Biochemist: The target is a SnoaL-like domain protein from Thermaceae: MTRARYEAYIRRFNAQDLSVFEEFLWPEVRVLNGTLELLGREAMQAHYARIWRTFRETLEIERWVGDGEGVAVQMRAHFEALRDDPASPFGPVAAGERFEFEGLVLYRVQDGRFTEIRVAYNRFTHTDREGRKRELGIPH

The starting binder is a nanobody: QVQLVESGGGLVQPRGSLRLSCAASGFTSALYSISWYRQAPGKEREMVSTIYPFFGRTNYSDSVKGRFTISRDNAKNTVYLHMNSLKPEDTAVYYCNAATATDSPWGQGTQVTVSS

Co-folded model of the target and the binder:
């Protein structure tokens, strides 16, 4: 996995292009994100379709380390609720609320596709519509 | 197919305690939350408590705050509702409900009866 190919993945992710997962994920990809475990490309597509129904999500890569077998990144993710959603994946939200992830993501790579994605949190924060911030628990 | 199985209901005296369990299995999409709802005869189903496993956040209806506690056993994929200081008004069928990326399945329900 080259840095250029990884950055192409991030650009399509940030465009909320669900088809990116067909190109970049192994069919039986495993995703471990705190207590959230996804198995297979279809589960990934369903998860992000649900997230992006309510949130604009933007990933920023602060550091990148990679070789032919793996990628590790220092990542920041921004979520902005575009609408009210009483059943959102992050709990009830109103339009304008924000969430921020800061942490590390480790990818295993085979044939230019991700076979495993592991997310480790340094910080996860919520900002209400009045700008008040609170730190959420770190998922394990 | 997602399956939710409630257990632990029964007959209990007022001011007594009871623990309900919701065992979850068969998920093929992301699990966002597990909730307990209850429905007394002739009433609409109402939310009792919700747990969001990802952040460990919990919510409670006003009618149960301070008396009920929701918790999750990560190893067993089971959610518990610990009910204390039970009242006759708590008599209902208790259901667990999951919110996933694709659907919102329900369990079969377990009867809780608080005798007067």
């Amino acid at each position: 996995m080259t840095r250029a190919r990884y950055e192409a993945y991030i650009r399509r992710f940030n465009a909320q292009d669900l088809s990116v997962f067909e190109e970049f994920l192994w069919p039986e990809v495993r995703v471990l994100n705190g207590t959230l475990e996804l198995l297979g490309r279809e589960a990934m597509q369903a998860h992000y379709a649900r997230i992006w129904r309510t949130f604009r999500e933007t990933l920023e890569i602060e550091r990148w380390v990679g070789d032919g077998e793996g990628v590790a990144v220092q990542m920041r993710a921004h979520f902005e609720a575009l609408r009210d959603d009483p059943a959102s994946p992050f709990g009830p939200v109103a339009a304008g609320e924000r969430f921020e992830f800061e942490g590390l993501v480790l990818y295993r790579v085979q044939d230019g596709r991700f076979t495993e994605i592991r997310v480790a949190y340094n910080r996860f924060t919520h900002t209400d519509r009045e700008g008040r911030k609170r730190e959420l628990g770190i998922p394990h | 197919q997602v399956q939710l199985v409630e257990s632990g209901g029964g007959l209990v005296q007022p001011r007594g305690s009871l623990r309900l369990s919701c065992a979850a299995s068969g998920f093929t999409s992301a699990l966002y939350s597990i909730s307990w709802y209850r429905q007394a005869p002739g009433k609409e189903r109402e939310m009792v408590s919700t747990i969001y496993p990802f952040f460990g956040r919990t919510n409670y209806s006003d009618s149960v705050k301070g008396r009920f506690t929701i918790s999750r056993d990560n190893a067993k994929n089971t959610v518990y509702l610990h009910m204390n200081s039970l009242k006759p008004e708590d008599t209902a069928v208790y259901y667990c409900n999951a919110a996933t990326a694709t659907d919102s399945p329900w369990g079969q329900g377990t009867q809780v009866t608080v005798s007067s």

Where does it sit?

Structural biologist: All structures and outcomes here are computed predictions, with no binding measurements behind them. Numbering runs sequentially along each chain, without an antibody scheme. The target's site spans a strand around Leu36 and Glu37, a helix bearing His47, a loop from Pro86 to Val93, and the aromatic strand residues Tyr121 and Phe124. The binder's CDR1 meets the helix, while CDR2 reaches the loop and the aromatics. Each step is compared with the parent, the best design so far.

Biochemist: What do Tyr52Trp and Phe54Met do together in the binder's CDR2?

Structural biologist: The calculation favors the pair, which becomes the parent. Tyr52 rested on target Gly91; the larger Trp52 also covers Pro92 and hydrogen-bonds to the Ser88 backbone. Met54 keeps the phenylalanine's target neighbours, Asn33, Leu36, Tyr121 and Pro139, and binder Phe55 gains contact with the last two. The tryptophan plausibly contributes, but this step cannot separate the edits.

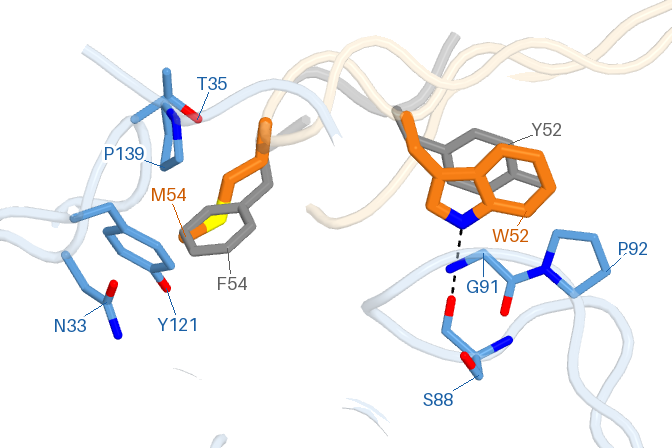
Tyr52Trp and Phe54Met, with old side chains gray, new ones orange, and target residues including Ser88, Pro92 and Tyr121 blue. The close-ups each come from a single predicted structure, whose polar contacts are dashed; the discussion ignores those that don't recur across predictions.

Biochemist: And Phe55Arg, in the same loop?

Structural biologist: That is expected to hurt, so the parent stays. Phe55 lies against target Phe90, Tyr121, Phe124 and Pro139, whereas arginine only grazes Glu135 and Leu136. The binder shifts, and its Met54 loses much of its packing. A charged side chain probably suits this hydrophobic patch poorly.

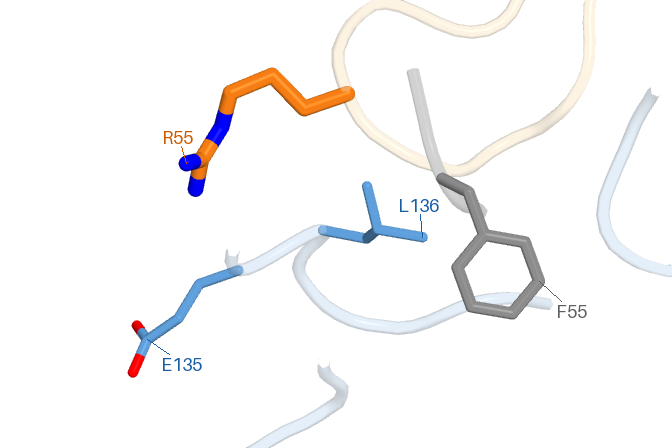
Phe55Arg near target Glu135 and Leu136, with the old binder overlaid on the new pose.

Biochemist: How about Leu31Trp in CDR1 with Met54Lys?

Structural biologist: The prediction is essentially unchanged, and neither is kept. Either residue at 31 only brushes target Leu36. Lys54 still lies along target Tyr121 and Pro139 and hydrogen-bonds to Asn33 and Tyr121, but gives up packing on Leu36. Its long carbon chain may partly stand in for methionine.

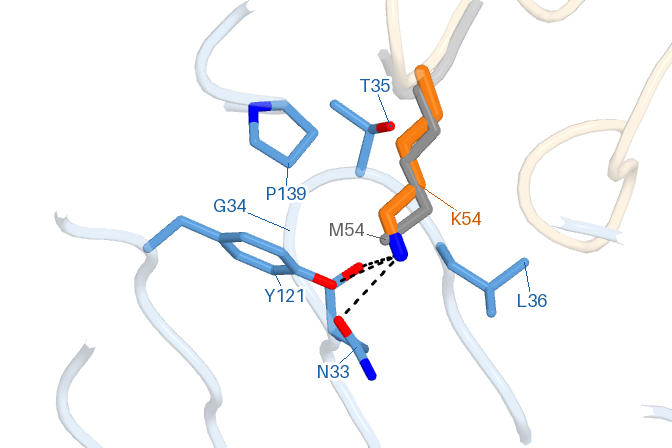
Met54Lys among target Asn33, Leu36, Tyr121 and Pro139.

Biochemist: What comes of Thr28Val in CDR1?

Structural biologist: It is expected to help and is carried forward. Thr28 scarcely reached target Ala43, and valine has no consistent target contact. Elsewhere, binder Phe27 gains contact with target Leu39, and binder Ala101 with target His47, while binder Ala30 leaves target Leu36. Any benefit seems indirect, perhaps through how the loop sits.

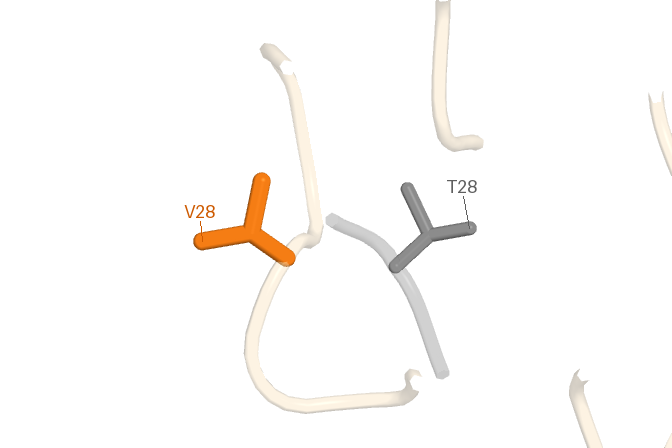
Thr28Val with the old binder overlaid on the new pose and no target residue near enough to draw.

Biochemist: Suppose the tyrosine returns, with Trp52Tyr?

Structural biologist: The calculation strongly disfavors it, and Trp52 stays. Tyrosine still covers target Gly91 and Pro92, but loses Ala87 and the hydrogen bond to the Ser88 backbone. This isolates position 52, and suggests that the indole's broad face and NH donor fit this target loop better than a phenol does.

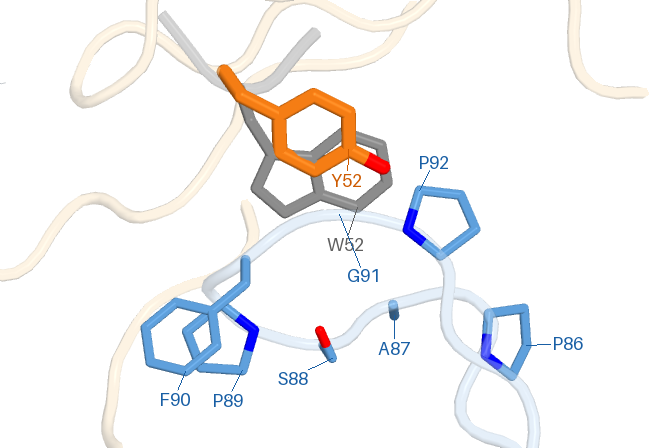
Trp52Tyr against the target loop from Pro86 to Pro92.

Biochemist: What about Ala30Ser in CDR1?

Structural biologist: This edit is favored and joins the parent. Alanine and serine alike make only glancing contact with target Leu36 and Glu37, and binder Phe55 loses its contact with target Pro139. The contacts do not explain the gain.

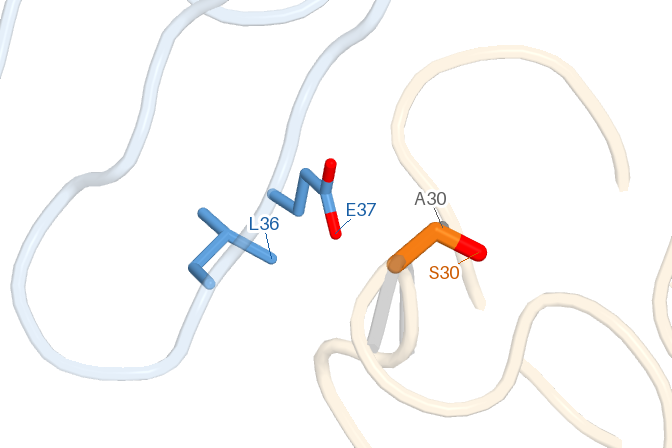
Ala30Ser beside target Leu36 and Glu37.

Biochemist: And next door, Ser29Trp?

Structural biologist: It is expected to hurt badly and is dropped. Ser29 pairs backbone to backbone with target Glu37 and also hydrogen-bonds to its side chain. Tryptophan holds no steady contact, the binder shifts, and its Tyr32 loses a hydrogen bond to target His47. There is probably no room for a large ring so close to the strand.

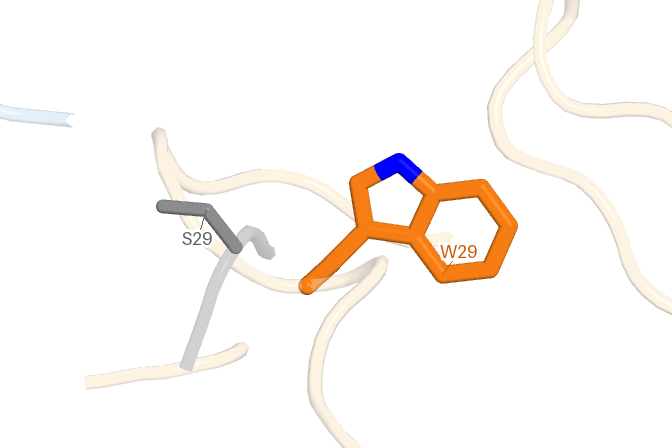
Ser29Trp with the old binder superposed on the new pose and no target residue within drawing range.

Biochemist: How does Phe55Arg fare alongside Arg57Tyr?

Structural biologist: The pair is disfavored, leaving the parent in place. Arg55 keeps target Phe90 but loses Phe124. Arg57 hydrogen-bonded to the target backbone at Phe90 and Pro92, whereas Tyr57 merely skims Arg134. Since Phe55Arg was disfavored alone, the tyrosine need not be to blame.

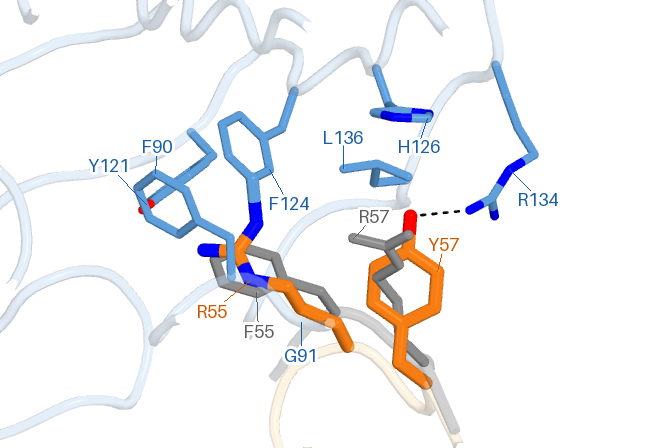
Phe55Arg and Arg57Tyr with target Phe90, Gly91, Phe124 and Arg134.

Biochemist: What happens with Tyr32Ser in CDR1 plus Phe55Asp?

Structural biologist: They are heavily disfavored and not kept. In the parent, Tyr32 nestles among target Leu36, His47 and Pro89, and Phe55 meets target Phe90 and Phe124. The variant cannot be placed reliably, so its contacts are unknown. Replacing both rings with small polar groups presumably removes too much packing, though the share of each is unclear.

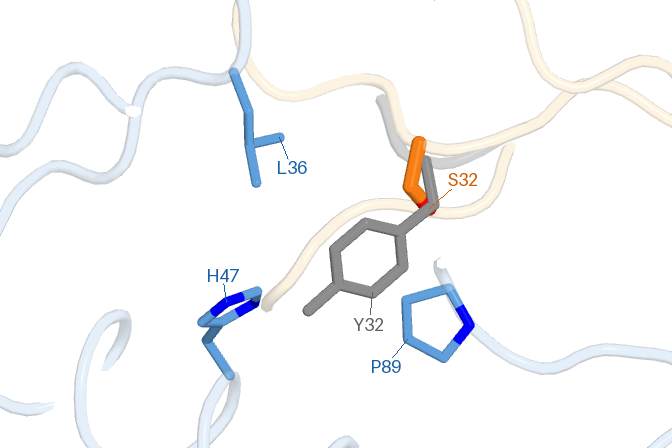
Tyr32Ser laid onto the parent's pose, with target Leu36, His47 and Pro89.

Biochemist: And if both stay aromatic, as Tyr32Phe and Phe55Trp?

Structural biologist: The combination is expected to hurt, so the parent stands. Phe32 keeps the tyrosine's packing but has no hydroxyl to bond with target His47. Trp55 retains target Phe90 and Phe124, adding Tyr121 and a hydrogen bond to the Pro89 backbone. Those additions apparently fail to offset the losses, which include some packing by binder Met54 and Ala101.

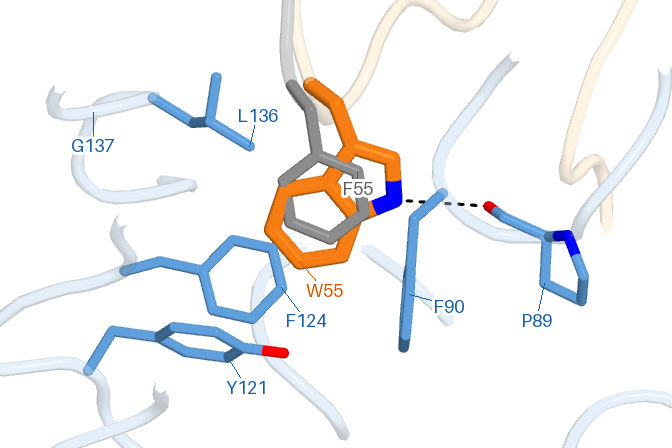
Phe55Trp among target Pro89, Phe90, Tyr121 and Phe124.

Biochemist: What does Tyr32Phe do alone?

Structural biologist: The calculation disfavors it sharply, and Tyr32 stays. The hydrogen bond to target His47 goes, as does packing against Leu36 and His47, leaving only Pro89. The hydroxyl seems to hold the ring in place. The milder result of the previous step suggests that Trp55 partly compensated there.

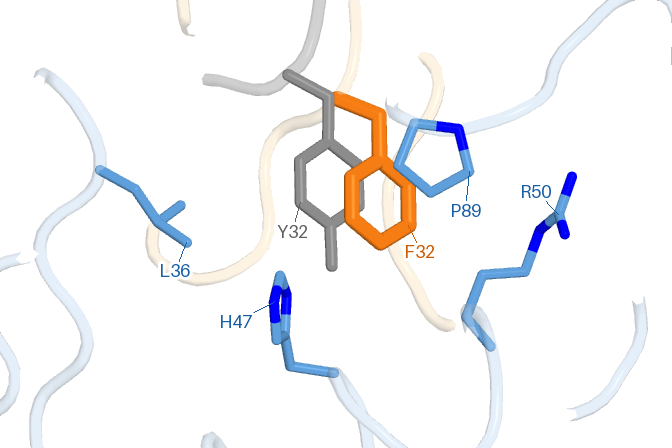
Tyr32Phe with target Leu36, His47, Arg50 and Pro89.

Biochemist: How about Ser29Leu?

Structural biologist: That is expected to hurt a great deal and is discarded. Where serine bonded to target Glu37, the leucine variant has no dependable placement at all. Together with the tryptophan result, this suggests that bulky hydrophobic groups obstruct the pairing with the strand.

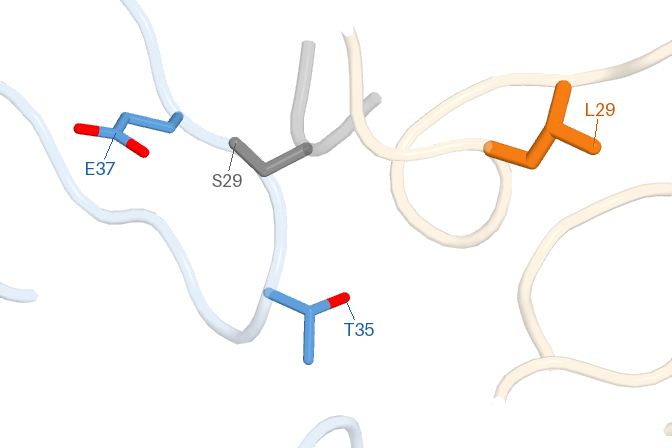
Ser29Leu laid onto the parent's pose, beside target Thr35 and Glu37.

Biochemist: And Ser29Asn together with Asn59Ser in CDR2?

Structural biologist: They come out about level with the parent, which is retained. Asn29 preserves the backbone pairing with target Glu37 but loses the bond to its side chain, so the backbone pairing may be what matters most. Asn59 rested against target Pro92, which the shorter serine hardly reaches.

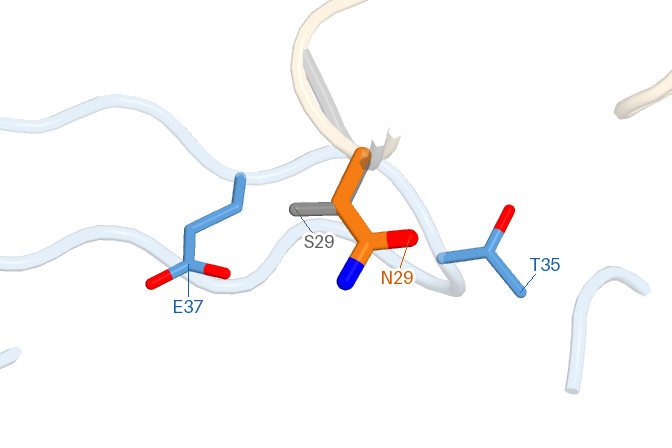
Ser29Asn next to target Thr35 and Glu37.

Biochemist: What of the aliphatic pair Tyr32Leu and Phe55Ile?

Structural biologist: The calculation disfavors them, and neither is kept. Leu32 holds target Leu36 but loses His47 and Pro89, while Ile55 still meets Phe90 and Phe124. Binder Met54, Arg57 and Ala101 also lose some packing. Hydrophobicity alone seems insufficient at 32, although the edits are not separated.

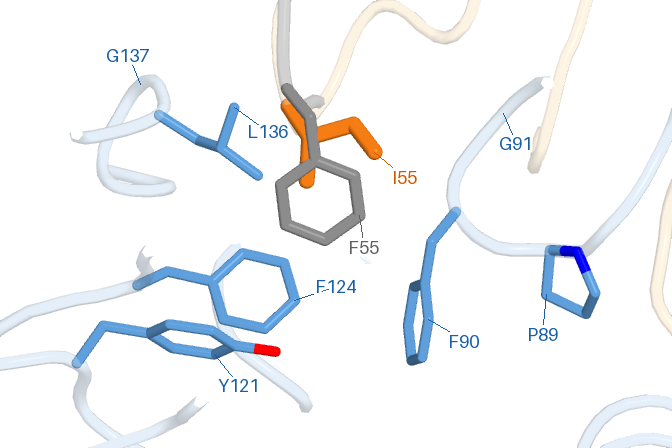
Phe55Ile with target Phe90, Tyr121 and Phe124.

Biochemist: What follows from Leu31Tyr with Asn59Phe?

Structural biologist: These are expected to hurt and are set aside. Position 31 remains at the fringe of target Leu36, and Phe59 loses the asparagine's contact with Pro92. Binder Met54 also comes off target Leu36, and binder Thr102 off target Ala43. Neither new ring appears to find a surface to cover.

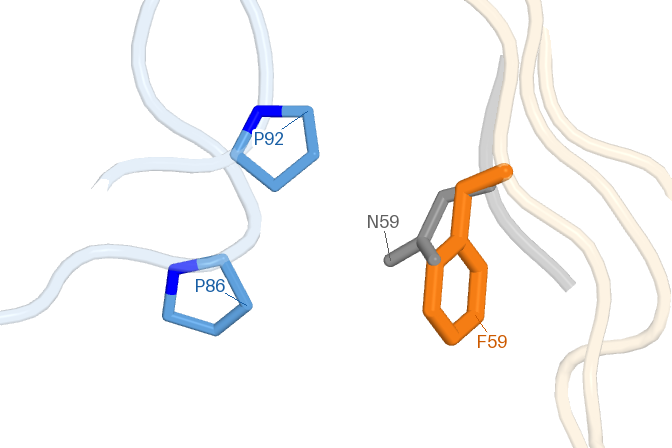
Asn59Phe near target Pro86 and Pro92.

Biochemist: And Ser30Val with Leu31Gly?

Structural biologist: That pair is strongly disfavored, so the parent holds. Both positions touch the target only lightly before and after, but binder Ser29 loses its hydrogen bonds to target Glu37, and binder Phe27 loses its packing there. A branched valine, a flexible glycine, or both may alter the loop shape that presents those neighbours.

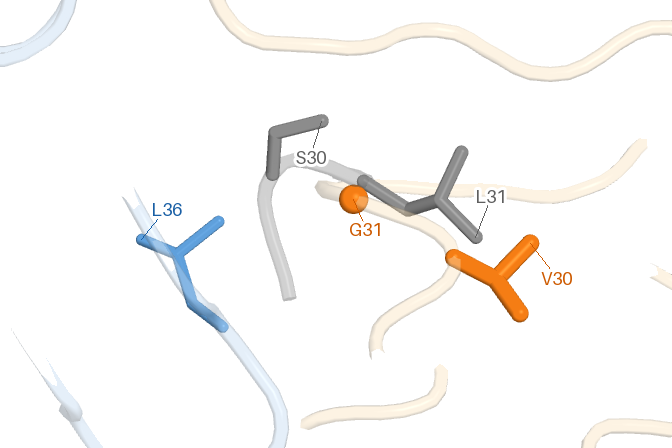
Ser30Val and Leu31Gly near target Leu36, with the old binder overlaid on the new pose.

Biochemist: What does Arg57Ala do in CDR2?

Structural biologist: It makes little predicted difference and is not adopted. Alanine gives up the hydrogen bonds to the target backbone at Phe90 and Pro92 and the packing on Gly91, only brushing Phe90. Binder Phe55 trades target Phe90 for Pro139. The arginine's bonds may barely repay the cost of ordering and desolvating a long charged side chain.

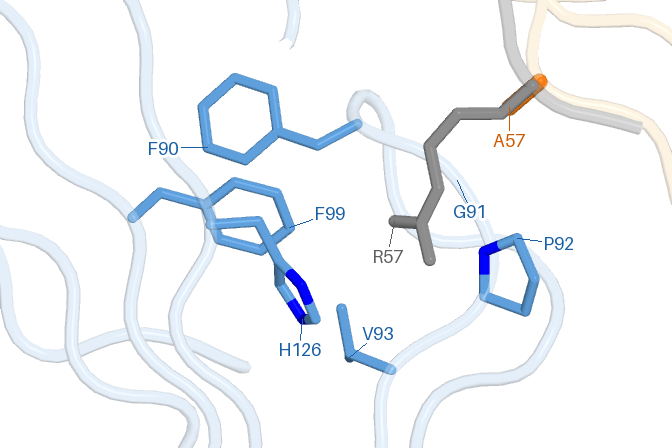
Arg57Ala with target Phe90, Gly91 and Pro92.

Biochemist: Which design comes out best overall?

Structural biologist: The one carrying Thr28Val, Ala30Ser, Tyr52Trp and Phe54Met. The calculation greatly favors it over the start, and its interface is predicted with confidence. Its sequence is: QVQLVESGGGLVQPRGSLRLSCAASGFVSSLYSISWYRQAPGKEREMVSTIWPMFGRTNYSDSVKGRFTISRDNAKNTVYLHMNSLKPEDTAVYYCNAATATDSPWGQGTQVTVSS

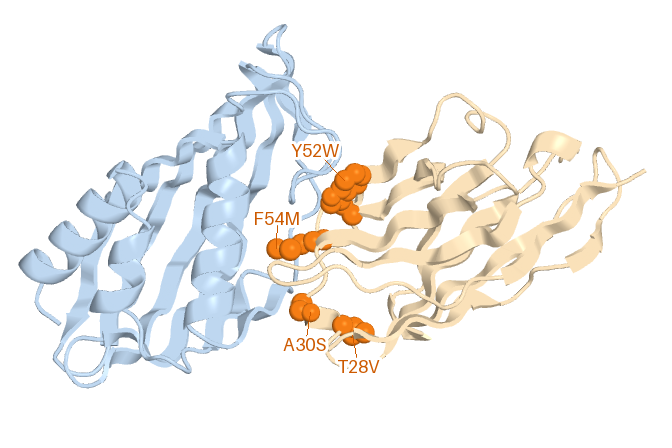
The whole final complex, with the target pale blue, the binder pale orange, and side chains that differ from the start as orange spheres.

Biochemist: So what does this target want from a binder?

Structural biologist: In CDR1, the predictions favor tyrosine at 32, packing against target His47 and hydrogen-bonding to it, and a compact polar residue at 29 that allows backbone pairing with target Glu37. Valine at 28 and serine at 30 are favored despite having little direct contact. In CDR2, the predictions favor tryptophan at 52 across the target's Ala87 to Pro92 loop, and phenylalanine at 55 against target Phe90 and Phe124. A long side chain such as methionine fits at 54, though its own contribution is not isolated, and the arginine at 57 appears dispensable.

They argue against bulky hydrophobic residues at 29, losing the hydroxyl at 32, charge at 55, and CDR1 edits that pull the loop away from the target's strand.